# Heavy and light chains on an aromatic loop: an antibody notebook

The target is a bacterial short chain dehydrogenase, possibly one domain of it. Enzymes of this family typically use NAD or NADP as a cofactor.

Target sequence: MKLKDKVAVITGSSKGIGAGIAKEYAKEGAKVVVNYASSKESADRVVAEITRNGGTAIAVQADISKIADIKRLFEEVNKAYGKLDILVNNASVWRYEMLAD

The site poses a mixed chemical problem. Helices offer Ile67, Ile70 and Phe74, oily residues with Lys71 among them. A strand runs from Ile86 to Asn90, with backbone groups open to hydrogen bonding. A loop then carries Trp94, Arg95, Tyr96, Glu97 and Met98: two large aromatics among charged neighbors. A binder must cover the oily surface without leaving polar groups unpartnered.

The starting binder is an antibody Fv, numbered sequentially along each chain.

Starting design, heavy then light: VH: EVQLVESGGGLVQPGGSLRLSCATSGYTISDYDHHWMRQAPGKGLEWVAGISTSSGGTSYADSVKGRFTISVDKSKNTLYLQMNSLRAEDTAVYYCARVVPPGGIVIRDNTDVWGQGTLVTVSS VL: DIQMTQSPSSLSASVGDRVTITCRASQDVGYLFNWYQQKPGKAPKLLIYYLFLLASGVPSRFSGSGSGTDYTLTISSLQPEDFATYYCQQALDLPLTFGAGTKVEIK

Backbone model:
């Protein structure tokens, strides 16, 4: 298990690519926080799949566009797992330009 | 141990050229974005240029666009800044940095790491 | 470009003091916000990333906070090794931009 005893937060992980990362990290031994803004039911399904397969996960509601929610998210992670080792930020990236410029 | 070491700074006349190098070690250069920052004597920090590991794309501050070129040689683990048409206002300590973009993976240790800097003085 | 207005430009404080440094962004950058520490003759060193998270080796007396476009670095009990210049930096968009810096000096 490559991530045994690591604590990972994956933002926006109730669906899509983020959910895939959360499940993969849990399979590798990480304790996972599944973050969702509004889709609690989807987040709960991801957590259930992880825990059914012997992994560790919780779901935490947070709108990552809001500073107060991010603060609470990090506090919830510390309360649940005592640390934060990995943050996968499923967010916008910096805009670069290709060679034409 | 993660290290970035800048070299190639020195005294150059206005209108001249200089190539800065940033030797990297202790990590896989292609896993991160890399940026150049600078600091004029007694002044604050300014972002100069960046290169993406995933796309190979580049970005430049307006003050250097068209004059400076950022590049990477992955086989040598070395980042470069080619500086042409230098001006007095380009006088600064230049830092290279390994950086994690917003959509990247942040690991508790060693998120953004800067080199120690190399001084470029542009003076008549 | 996102402008970062940092204040104060300098302050004098005693060991043990609570120190607060502020930075205002010209737009909401959320938690994509960092603090750097720089000692004379040295490179800047990341202190706080993602607004709240301490970089490796940074003591717990440092903390970050934000509300709206206003961001704050707090040192709860200033220590001799904390005399340095501090810079805020937004990480939302290129060009990355920094505050002008706050020099913290011993009183």
């Amino acid at each position: 298990m490559k991530l045994k005893d690591k604590v990972a937060v994956i933002t926006g992980s109730s669906k899509g690519i983020g959910a895939g990362i959360a499940k993969e990290y849990a399979k590798e031994g990480a304790k996972v926080v599944v973050n969702y803004a509004s889709s609690k039911e989807s987040a709960d399904r991801v957590v259930a799949e992880i825990t059914r397969n012997g992994g560790t996960a919780i779901a935490v509601q947070a709108d990552i566009s809001k500073i107060a929610d991010i603060k609470r998210l990090f506090e919830e992670v510390n309360k649940a797992y005592g640390k934060l080792d990995i943050l996968v930020n499923n967010a916008s990236v910096w805009r670069y330009e290709m060679l034409a410029d | 141990e993660v290290q970035l070491v800048e070299s190639g700074g020195g005294l150059v006349q206005p209108g001249g050229s200089l190539r800065l190098s940033c030797a990297t070690s202790g990590y896989t250069i292609s896993d991160y974005d890399h940026h150049w920052m600078r600091q004029a004597p007694g002044k604050g920090l300014e972002w100069v240029a960046g290169i993406s590991t995933s796309s190979g794309g580049t970005s430049y501050a307006d003050s250097v666009k068209g004059r400076f070129t950022i590049s990477v040689d992955k086989s040598k683990n070395t980042l470069y800044l080619q500086m042409n048409s230098l001006r007095a206002e380009d006088t600064a300590v230049y830092y290279c940095a390994r950086v994690v973009p917003p959509g990247g993976i942040v690991i508790r240790d060693n998120t953004d790491v800067w080199g120690q800097g190399t001084l470029v003085t542009v003076s008549s | 470009d996102i402008q970062m207005t940092q204040s104060p430009s300098s302050l004098s404080a005693s060991v043990g003091d609570r120190v607060t440094i502020t930075c205002r962004a010209s737009q909401d950058v959320g938690y994509l916000f960092n603090w750097y520490q720089q000692k004379p003759g040295k490179a800047p060193k990341l202190l706080i990333y993602y607004l709240f998270l301490l970089a490796s080796g940074v003591p717990s007396r440092f903390s970050g906070s934000g509300s709206g476009t206003d961001y704050t670095l707090t040192i709860s009990s200033l220590q001799p090794e904390d005399f340095a210049t501090y810079y805020c930096q937004q990480a939302l968009d290129l060009p990355l931009t920094f505050g002008a810096g706050t020099k913290v000096e011993i009183k």

In its model, heavy CDR-H3 lies along the target's strand and reaches Trp94. Heavy Asp33 and His35 hydrogen-bond to Tyr96, and light Phe52 covers the helical patch. Every structure here is a computer prediction, and each outcome is computed from the predicted interface, not measured.

## 1. Heavy G104L

The edit is heavy G104L, glycine to leucine in CDR-H3. Computed binding goes down sharply, and the starting design remains the current lead.

Gly104 has no side chain; its backbone hydrogen-bonds to the backbone of the target's Asn89. With Leu104 the model settles on no trustworthy placement, so new contacts can't be read. A likely reason is that the added bulk is hard to fit so close to the strand.

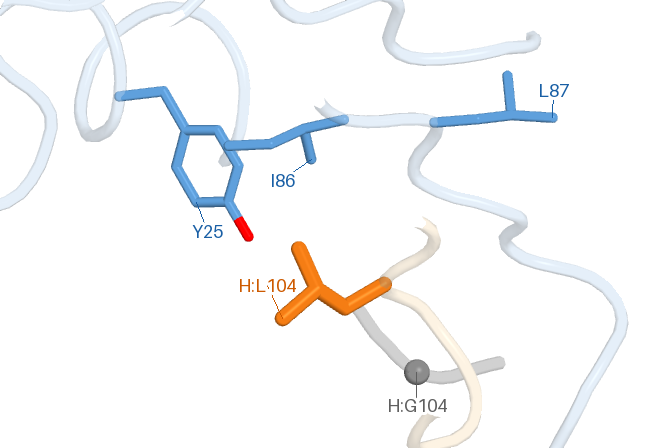
Heavy G104L in close-up, with the old side chain gray, the new one orange, and the target's Tyr25, Ile86 and Leu87 blue. Throughout, dashed lines are the polar contacts of just the one model drawn; only those that persist from model to model count as bonds in the text.

## 2. Heavy P102F with light F52I

This design pairs heavy P102F in CDR-H3 with light F52I in CDR-L2. The result is a large predicted loss; the current lead stays.

Before the edits, heavy Pro102 packs against the target's Trp94 and its backbone hydrogen-bonds to Asn89. Light Phe52 covers Ile67, Ile70, Lys71 and Phe74. Afterwards the predicted placement is too uncertain to interpret. Isoleucine is smaller than phenylalanine and not aromatic, which may weaken the helical contact, but the two edits' shares can't be separated.

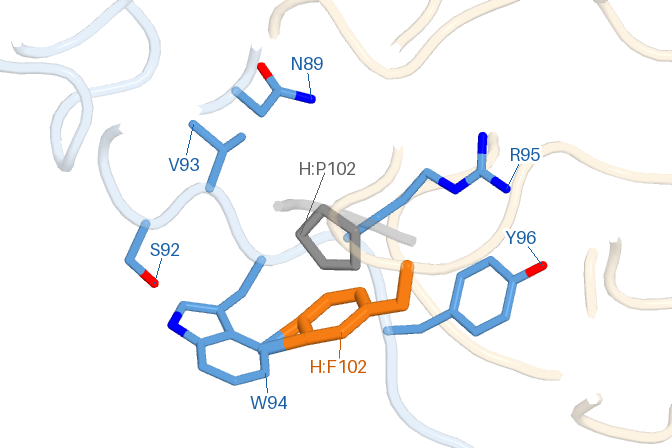
Heavy P102F in close-up, with the target's Asn89, Ser92, Val93, Trp94, Arg95 and Tyr96.

## 3. Heavy G103D

Heavy G103D puts an aspartate in CDR-H3. Computed binding goes down, a plain loss, and the edit is not carried forward.

Gly103 only grazes the target's Asn89, Ala91, Ser92 and Val93. Asp103 gains a backbone-to-backbone hydrogen bond with Ser92 and packs against Val93, while heavy Pro102 also reaches Ser92. More contact, yet a lower rank: the contacts don't explain it. One possible cost is a negative charge held against oily Val93.

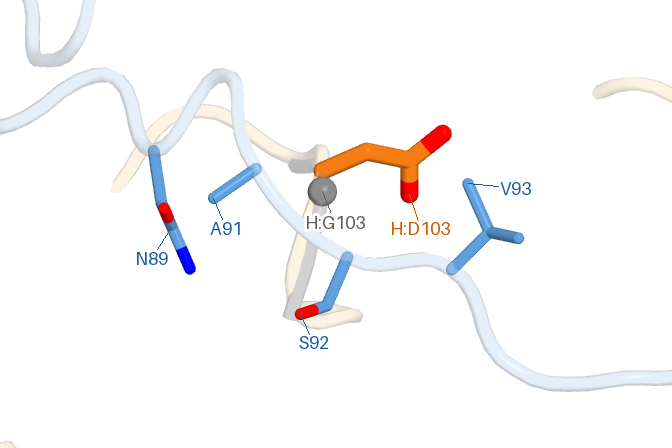
Heavy G103D in close-up, with the target's Asn89, Ala91, Ser92 and Val93.

## 4. Heavy S52A with light A91I

Two edits arrive together: heavy S52A in CDR-H2 and light A91I in CDR-L3. Computed binding goes up, and this design becomes the current lead.

Heavy Ser52 packs against the target's Tyr96, and Ala52 still does. Light Ala91 makes a backbone hydrogen bond to Trp94, which Ile91 preserves. The listed contacts barely change, so they don't account for the gain. Both edits make the surface oilier, which may suit the aromatic loop, though neither can be credited alone.

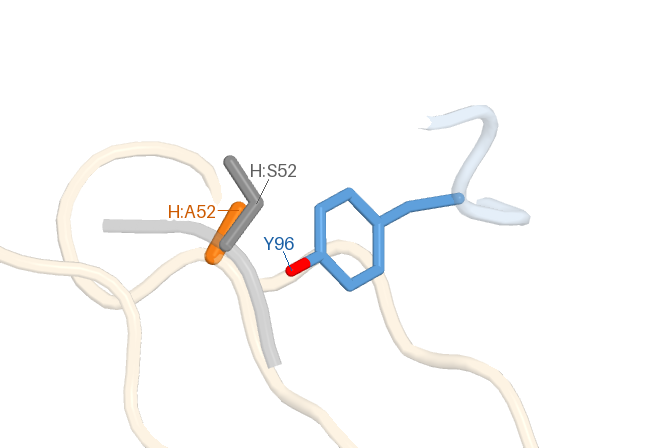
Heavy S52A in close-up, with the target's Tyr96.

## 5. Heavy H35D with heavy P102V

Here heavy H35D in CDR-H1 joins heavy P102V in CDR-H3. There is a large predicted loss, and the current lead is kept.

His35 packs against the target's Trp94 and hydrogen-bonds to Tyr96; Asp35 makes no lasting contact. Val102 still packs against Trp94, as Pro102 did. The binder shifts, and heavy Asp33, Ala52 and Thr58 lose their listed contacts with Tyr96 and Glu97. Replacing an aromatic ring with a small negative charge plausibly removes a good partner for Trp94, but the pairing leaves this unproven.

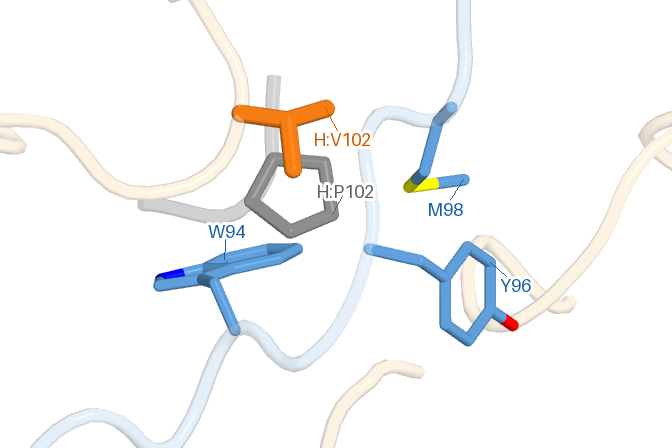
Heavy P102V in close-up, the old binder laid onto the new pose, with the target's Trp94, Tyr96 and Met98.

## 6. Heavy G104R

The edit is heavy G104R, placing a long, positively charged side chain in CDR-H3. Computed binding drops plainly, leaving the current lead in place.

Gly104's backbone hydrogen bond with the target's Asn89 disappears, and Arg104 merely brushes that residue. Heavy Arg108 also stops packing against Asp85. As with leucine at this position, bulk beside the strand is the likely problem.

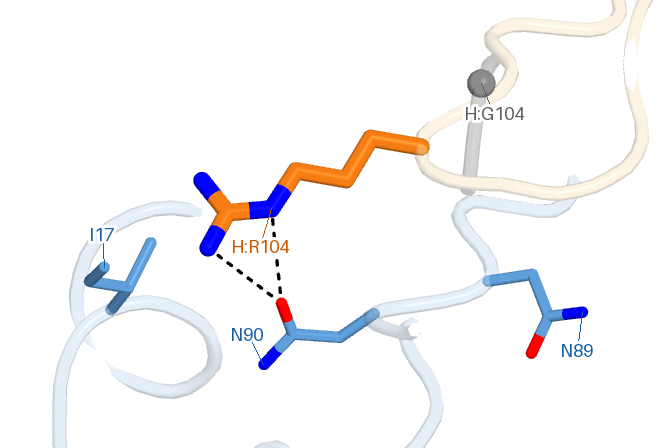
Heavy G104R in close-up, with the target's Ile17, Asn89 and Asn90.

## 7. Heavy D33Q with light L32N

This design combines heavy D33Q in CDR-H1 with light L32N in CDR-L1. Computed binding falls a long way; neither edit is carried forward.

In the current lead, heavy Asp33 packs against and hydrogen-bonds to the target's Tyr96, while light Leu32 only grazes Asn89. The edited model gives no dependable placement, so the fate of those contacts is unknown. Glutamine is longer than aspartate and uncharged, perhaps a poorer partner for Tyr96, but light L32N may also contribute.

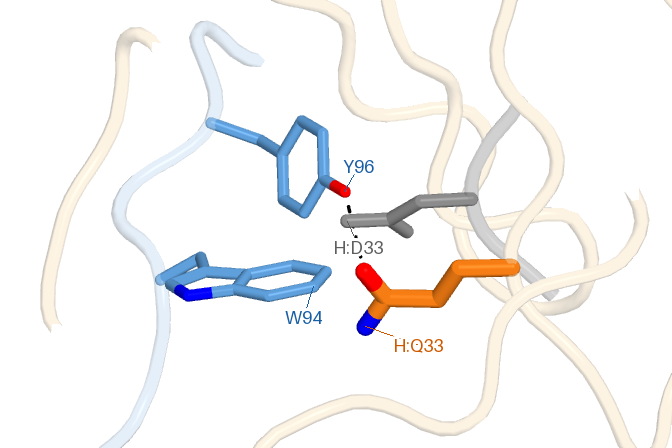
Heavy D33Q in close-up, with the target's Trp94 and Tyr96.

## 8. Heavy S55R with heavy P102F

Heavy S55R in CDR-H2 is tried with heavy P102F in CDR-H3. The prediction is a plain loss, and the current lead holds.

Arg55 touches the target's Met98 as lightly as Ser55 did. Phe102 spreads over Trp94, Arg95 and Glu97, where Pro102 packed against Trp94 alone. The binder shifts, however: heavy Asp33 loses Tyr96 and heavy His35 trades Trp94 for Met98. The likely reading is that the new aromatic contact doesn't repay those losses.

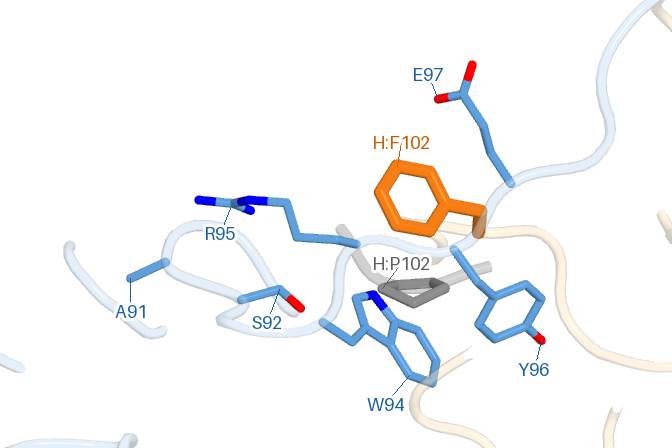
Heavy P102F in close-up, with the target's Ala91, Ser92, Trp94, Arg95, Tyr96 and Glu97.

## 9. Heavy A52L with heavy T58I

Both edits, heavy A52L and heavy T58I, sit in CDR-H2. Computed binding goes down plainly, so the current lead is unchanged.

Ala52 packs against the target's Tyr96; Leu52 packs against Met98 instead. Thr58's backbone-to-backbone hydrogen bond with Glu97 is lost, and Ile58 only skims Leu99 and Ala100. In the shifted pose, heavy Asp33 loses Tyr96 and heavy His35 loses Trp94, although other residues gain contacts. The larger side chains may push the loop aside, with no way to tell which matters more.

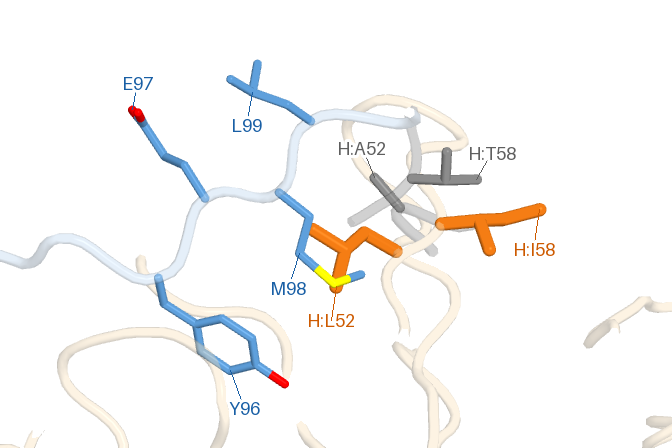
Heavy T58I and heavy A52L in close-up, with the target's Tyr96, Glu97, Met98 and Leu99.

## 10. Heavy G50Y with light F52W

This time heavy G50Y in CDR-H2 comes with light F52W in CDR-L2. A severe predicted loss follows, and the current lead survives.

Heavy Gly50 lightly touches the target's Tyr96. Light Phe52 packs against Ile67, Ile70, Lys71 and Phe74. No reliable pose emerges after the edits. Both new side chains are larger, so crowding is a reasonable suspicion, but it can't be assigned to either chain.

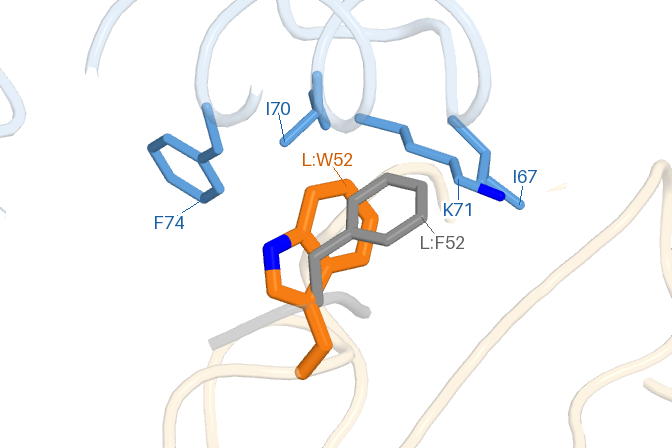
Light F52W in close-up, with the target's Ile67, Ile70, Lys71 and Phe74.

## 11. Heavy P101K with light L92Y

Heavy P101K in CDR-H3 is paired with light L92Y in CDR-L3. Computed binding is essentially level, and the current lead is retained.

Pro101 packs against the target's Trp94, whereas Lys101 finds no stable contact. Light Tyr92 packs against Arg95 and adds backbone-to-backbone hydrogen bonds with Arg95 and Tyr96. The binder shifts: heavy Asp33 loses Tyr96 and heavy His35 loses Trp94, while heavy Pro102 gains Tyr96. Gains and losses appear to offset one another.

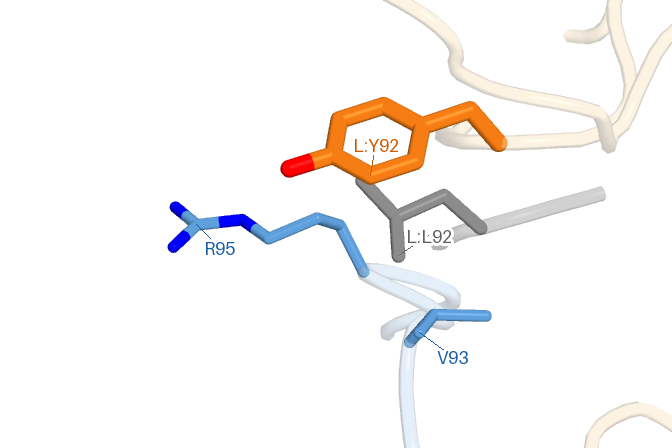
Light L92Y in close-up, with the target's Val93 and Arg95.

## 12. Heavy G103Y

Heavy G103Y puts a tyrosine in CDR-H3. Computed binding goes up, and the edited design takes over as the current lead.

In the previous lead, Gly103 makes a backbone-to-backbone hydrogen bond with the target's Asn89. Tyr103 instead packs against Val93, and heavy His35 loses its hydrogen bond to Tyr96. The gain therefore comes despite lost hydrogen bonds. A large, uncharged aromatic probably suits Val93 better than the aspartate tried here earlier.

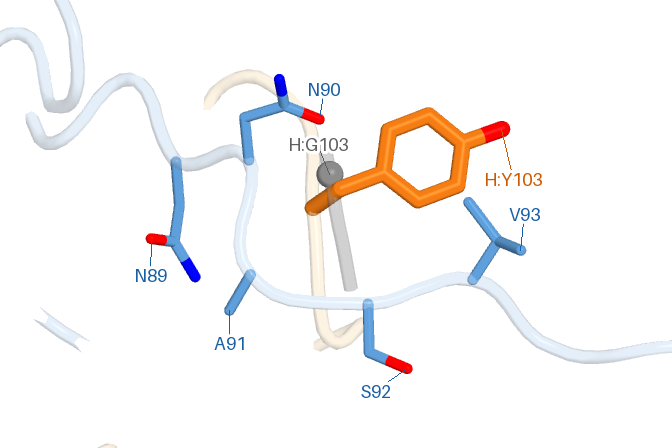
Heavy G103Y in close-up, with the target's Asn89, Asn90, Ala91, Ser92 and Val93.

## 13. Heavy R108H with light L92K

The edits are heavy R108H in CDR-H3 and light L92K in CDR-L3. Together they bring a predicted gain and form the new current lead.

Heavy His108 keeps both of Arg108's listed contacts with the target's Asp85: packing and a backbone-to-backbone hydrogen bond. Light Leu92 only grazes Ser92, Val93 and Trp94; Lys92 gains a hydrogen bond to Ser92 through its own backbone. That bond may help, but the design doesn't isolate its effect from the histidine's.

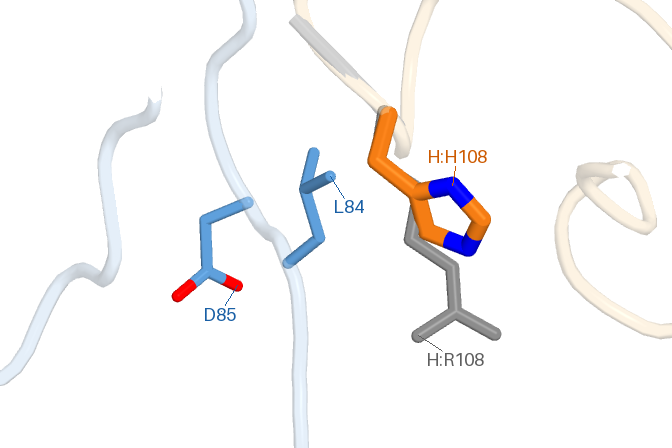
Heavy R108H in close-up, with the target's Leu84 and Asp85.

## 14. Light L96Y

Light L96Y changes a leucine in CDR-L3 to tyrosine. Computed binding goes down by a large margin; the current lead stands.

Leu96 packs against the target's Trp94. Tyr96 of the light chain loses that packing and only brushes the target's Arg95 and Tyr96. Heavy Asp33 also loses both Trp94 and Tyr96, which new contacts elsewhere don't seem to repay. The larger, more polar side chain probably fits this oily spot less well.

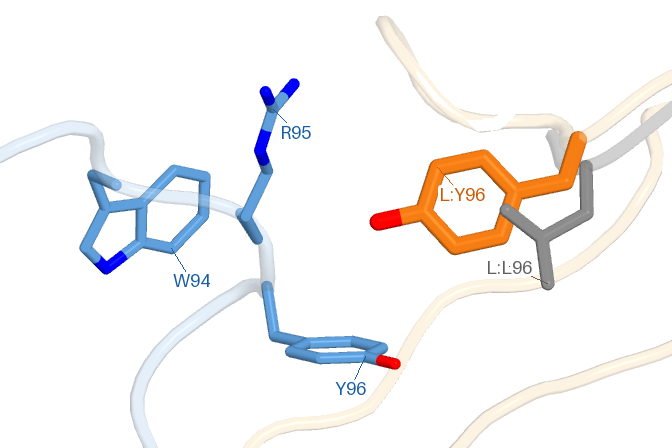
Light L96Y in close-up, with the target's Trp94, Arg95 and Tyr96.

## 15. Heavy I105T with light G30F

Heavy I105T in CDR-H3 meets light G30F in CDR-L1. The outcome is a large predicted loss, and the current lead remains.

Heavy Ile105 packs against the target's Val88. In the edited model the binder sits differently, and Thr105 has only faint contacts with a scattered set of residues. Light Phe30 does little more than graze Ser65 and Ile67. Threonine is smaller and more polar than isoleucine, plausibly a weaker match for Val88, though light G30F may share the blame.

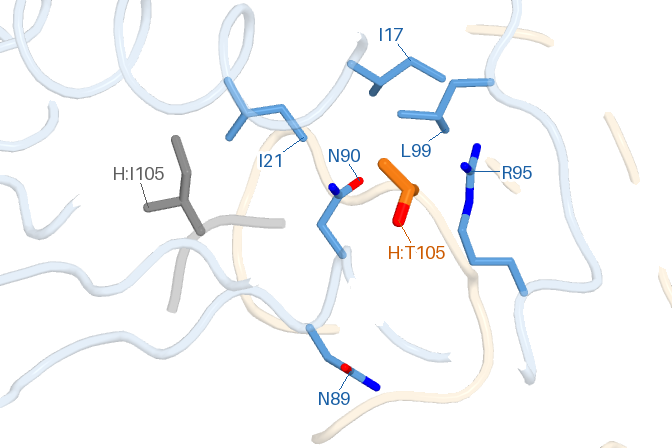
Heavy I105T in close-up, the old binder laid onto the new pose, with the target's Ile17, Ile21, Asn89, Asn90, Arg95 and Leu99.

## 16. Heavy P102F with light I91M

Heavy P102F in CDR-H3 is combined with light I91M in CDR-L3. Computed binding goes down heavily, and the current lead is unchanged.

Pro102 packs against the target's Ser92, Val93 and Trp94, with backbone-to-backbone hydrogen bonds to Ala91 and Ser92. Phe102 packs against Tyr96 instead. Light Ile91's backbone hydrogen bond to Trp94 vanishes, and Met91 holds no lasting contact. Heavy Asp33 and His35 also lose their aromatic partners. The swap likely costs more contact than it adds, but the blame remains shared.

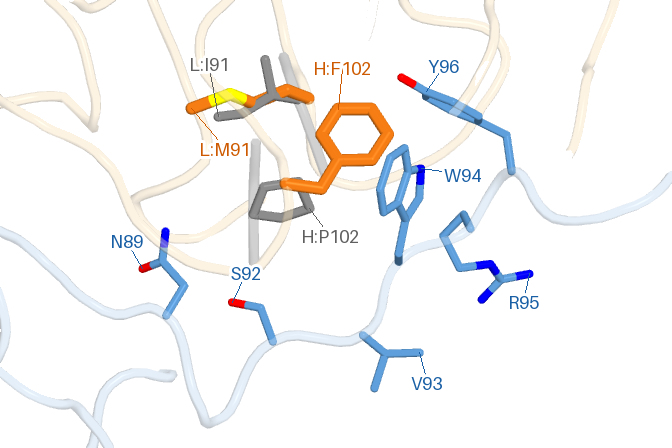
Heavy P102F and light I91M in close-up, with the target's Asn89, Ser92, Val93, Trp94, Arg95 and Tyr96.

## The resulting design

The best design is the lead from the thirteenth entry, carrying heavy S52A, G103Y and R108H with light A91I and L92K. Its computed binding is far better than the start's, and its predicted interface is confident. Whether it binds in reality is unknown.

Final design, heavy then light: VH: EVQLVESGGGLVQPGGSLRLSCATSGYTISDYDHHWMRQAPGKGLEWVAGIATSSGGTSYADSVKGRFTISVDKSKNTLYLQMNSLRAEDTAVYYCARVVPPYGIVIHDNTDVWGQGTLVTVSS VL: DIQMTQSPSSLSASVGDRVTITCRASQDVGYLFNWYQQKPGKAPKLLIYYLFLLASGVPSRFSGSGSGTDYTLTISSLQPEDFATYYCQQIKDLPLTFGAGTKVEIK

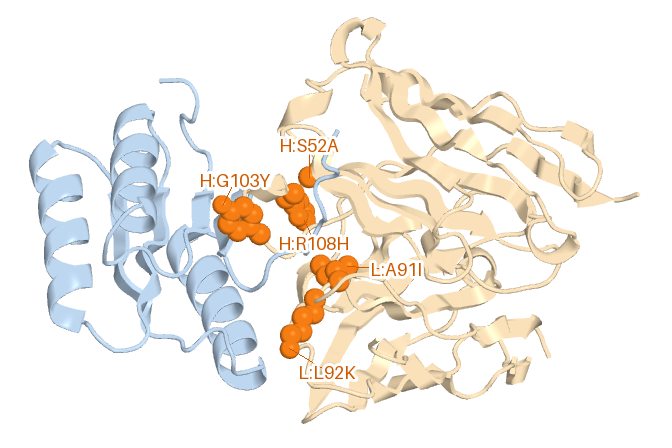
The whole final complex, with the target pale blue, the binder pale orange, and the side chains that differ from the start shown as orange spheres.

## What this target wants from a binder

The predictions favor a CDR-H3 that runs close along the target's strand. Heavy Gly104 should stay glycine: leucine and arginine each lose there as single edits. Next door, heavy position 103 favors tyrosine against Val93 and disfavors aspartate, again from single edits. Heavy Pro102 is best kept, since every design replacing it loses, though always with a second edit. Heavy Ile105 offers an oily side chain to Val88; the threonine design argues for keeping it, with the same caution.

Around Trp94 and Tyr96, the predictions favor keeping heavy Asp33 and His35, and a small residue such as alanine at heavy position 52. That support comes from paired edits. Light Leu96 has firmer backing: tyrosine alone causes a large loss. Light Ile91 belongs to a winning pair, while methionine there belongs to a losing one.

On the helical patch, light Phe52 looks well sized, as designs with isoleucine or tryptophan both lose, each alongside another edit. At the edges there is more freedom: heavy His108 keeps contact with Asp85, and light position 92 accepts lysine in a gain and tyrosine in a draw. Above all, avoid bulk at heavy Gly104, a negative charge at heavy position 103, and trading the established contacts with Trp94 and Tyr96 for new ones nearby.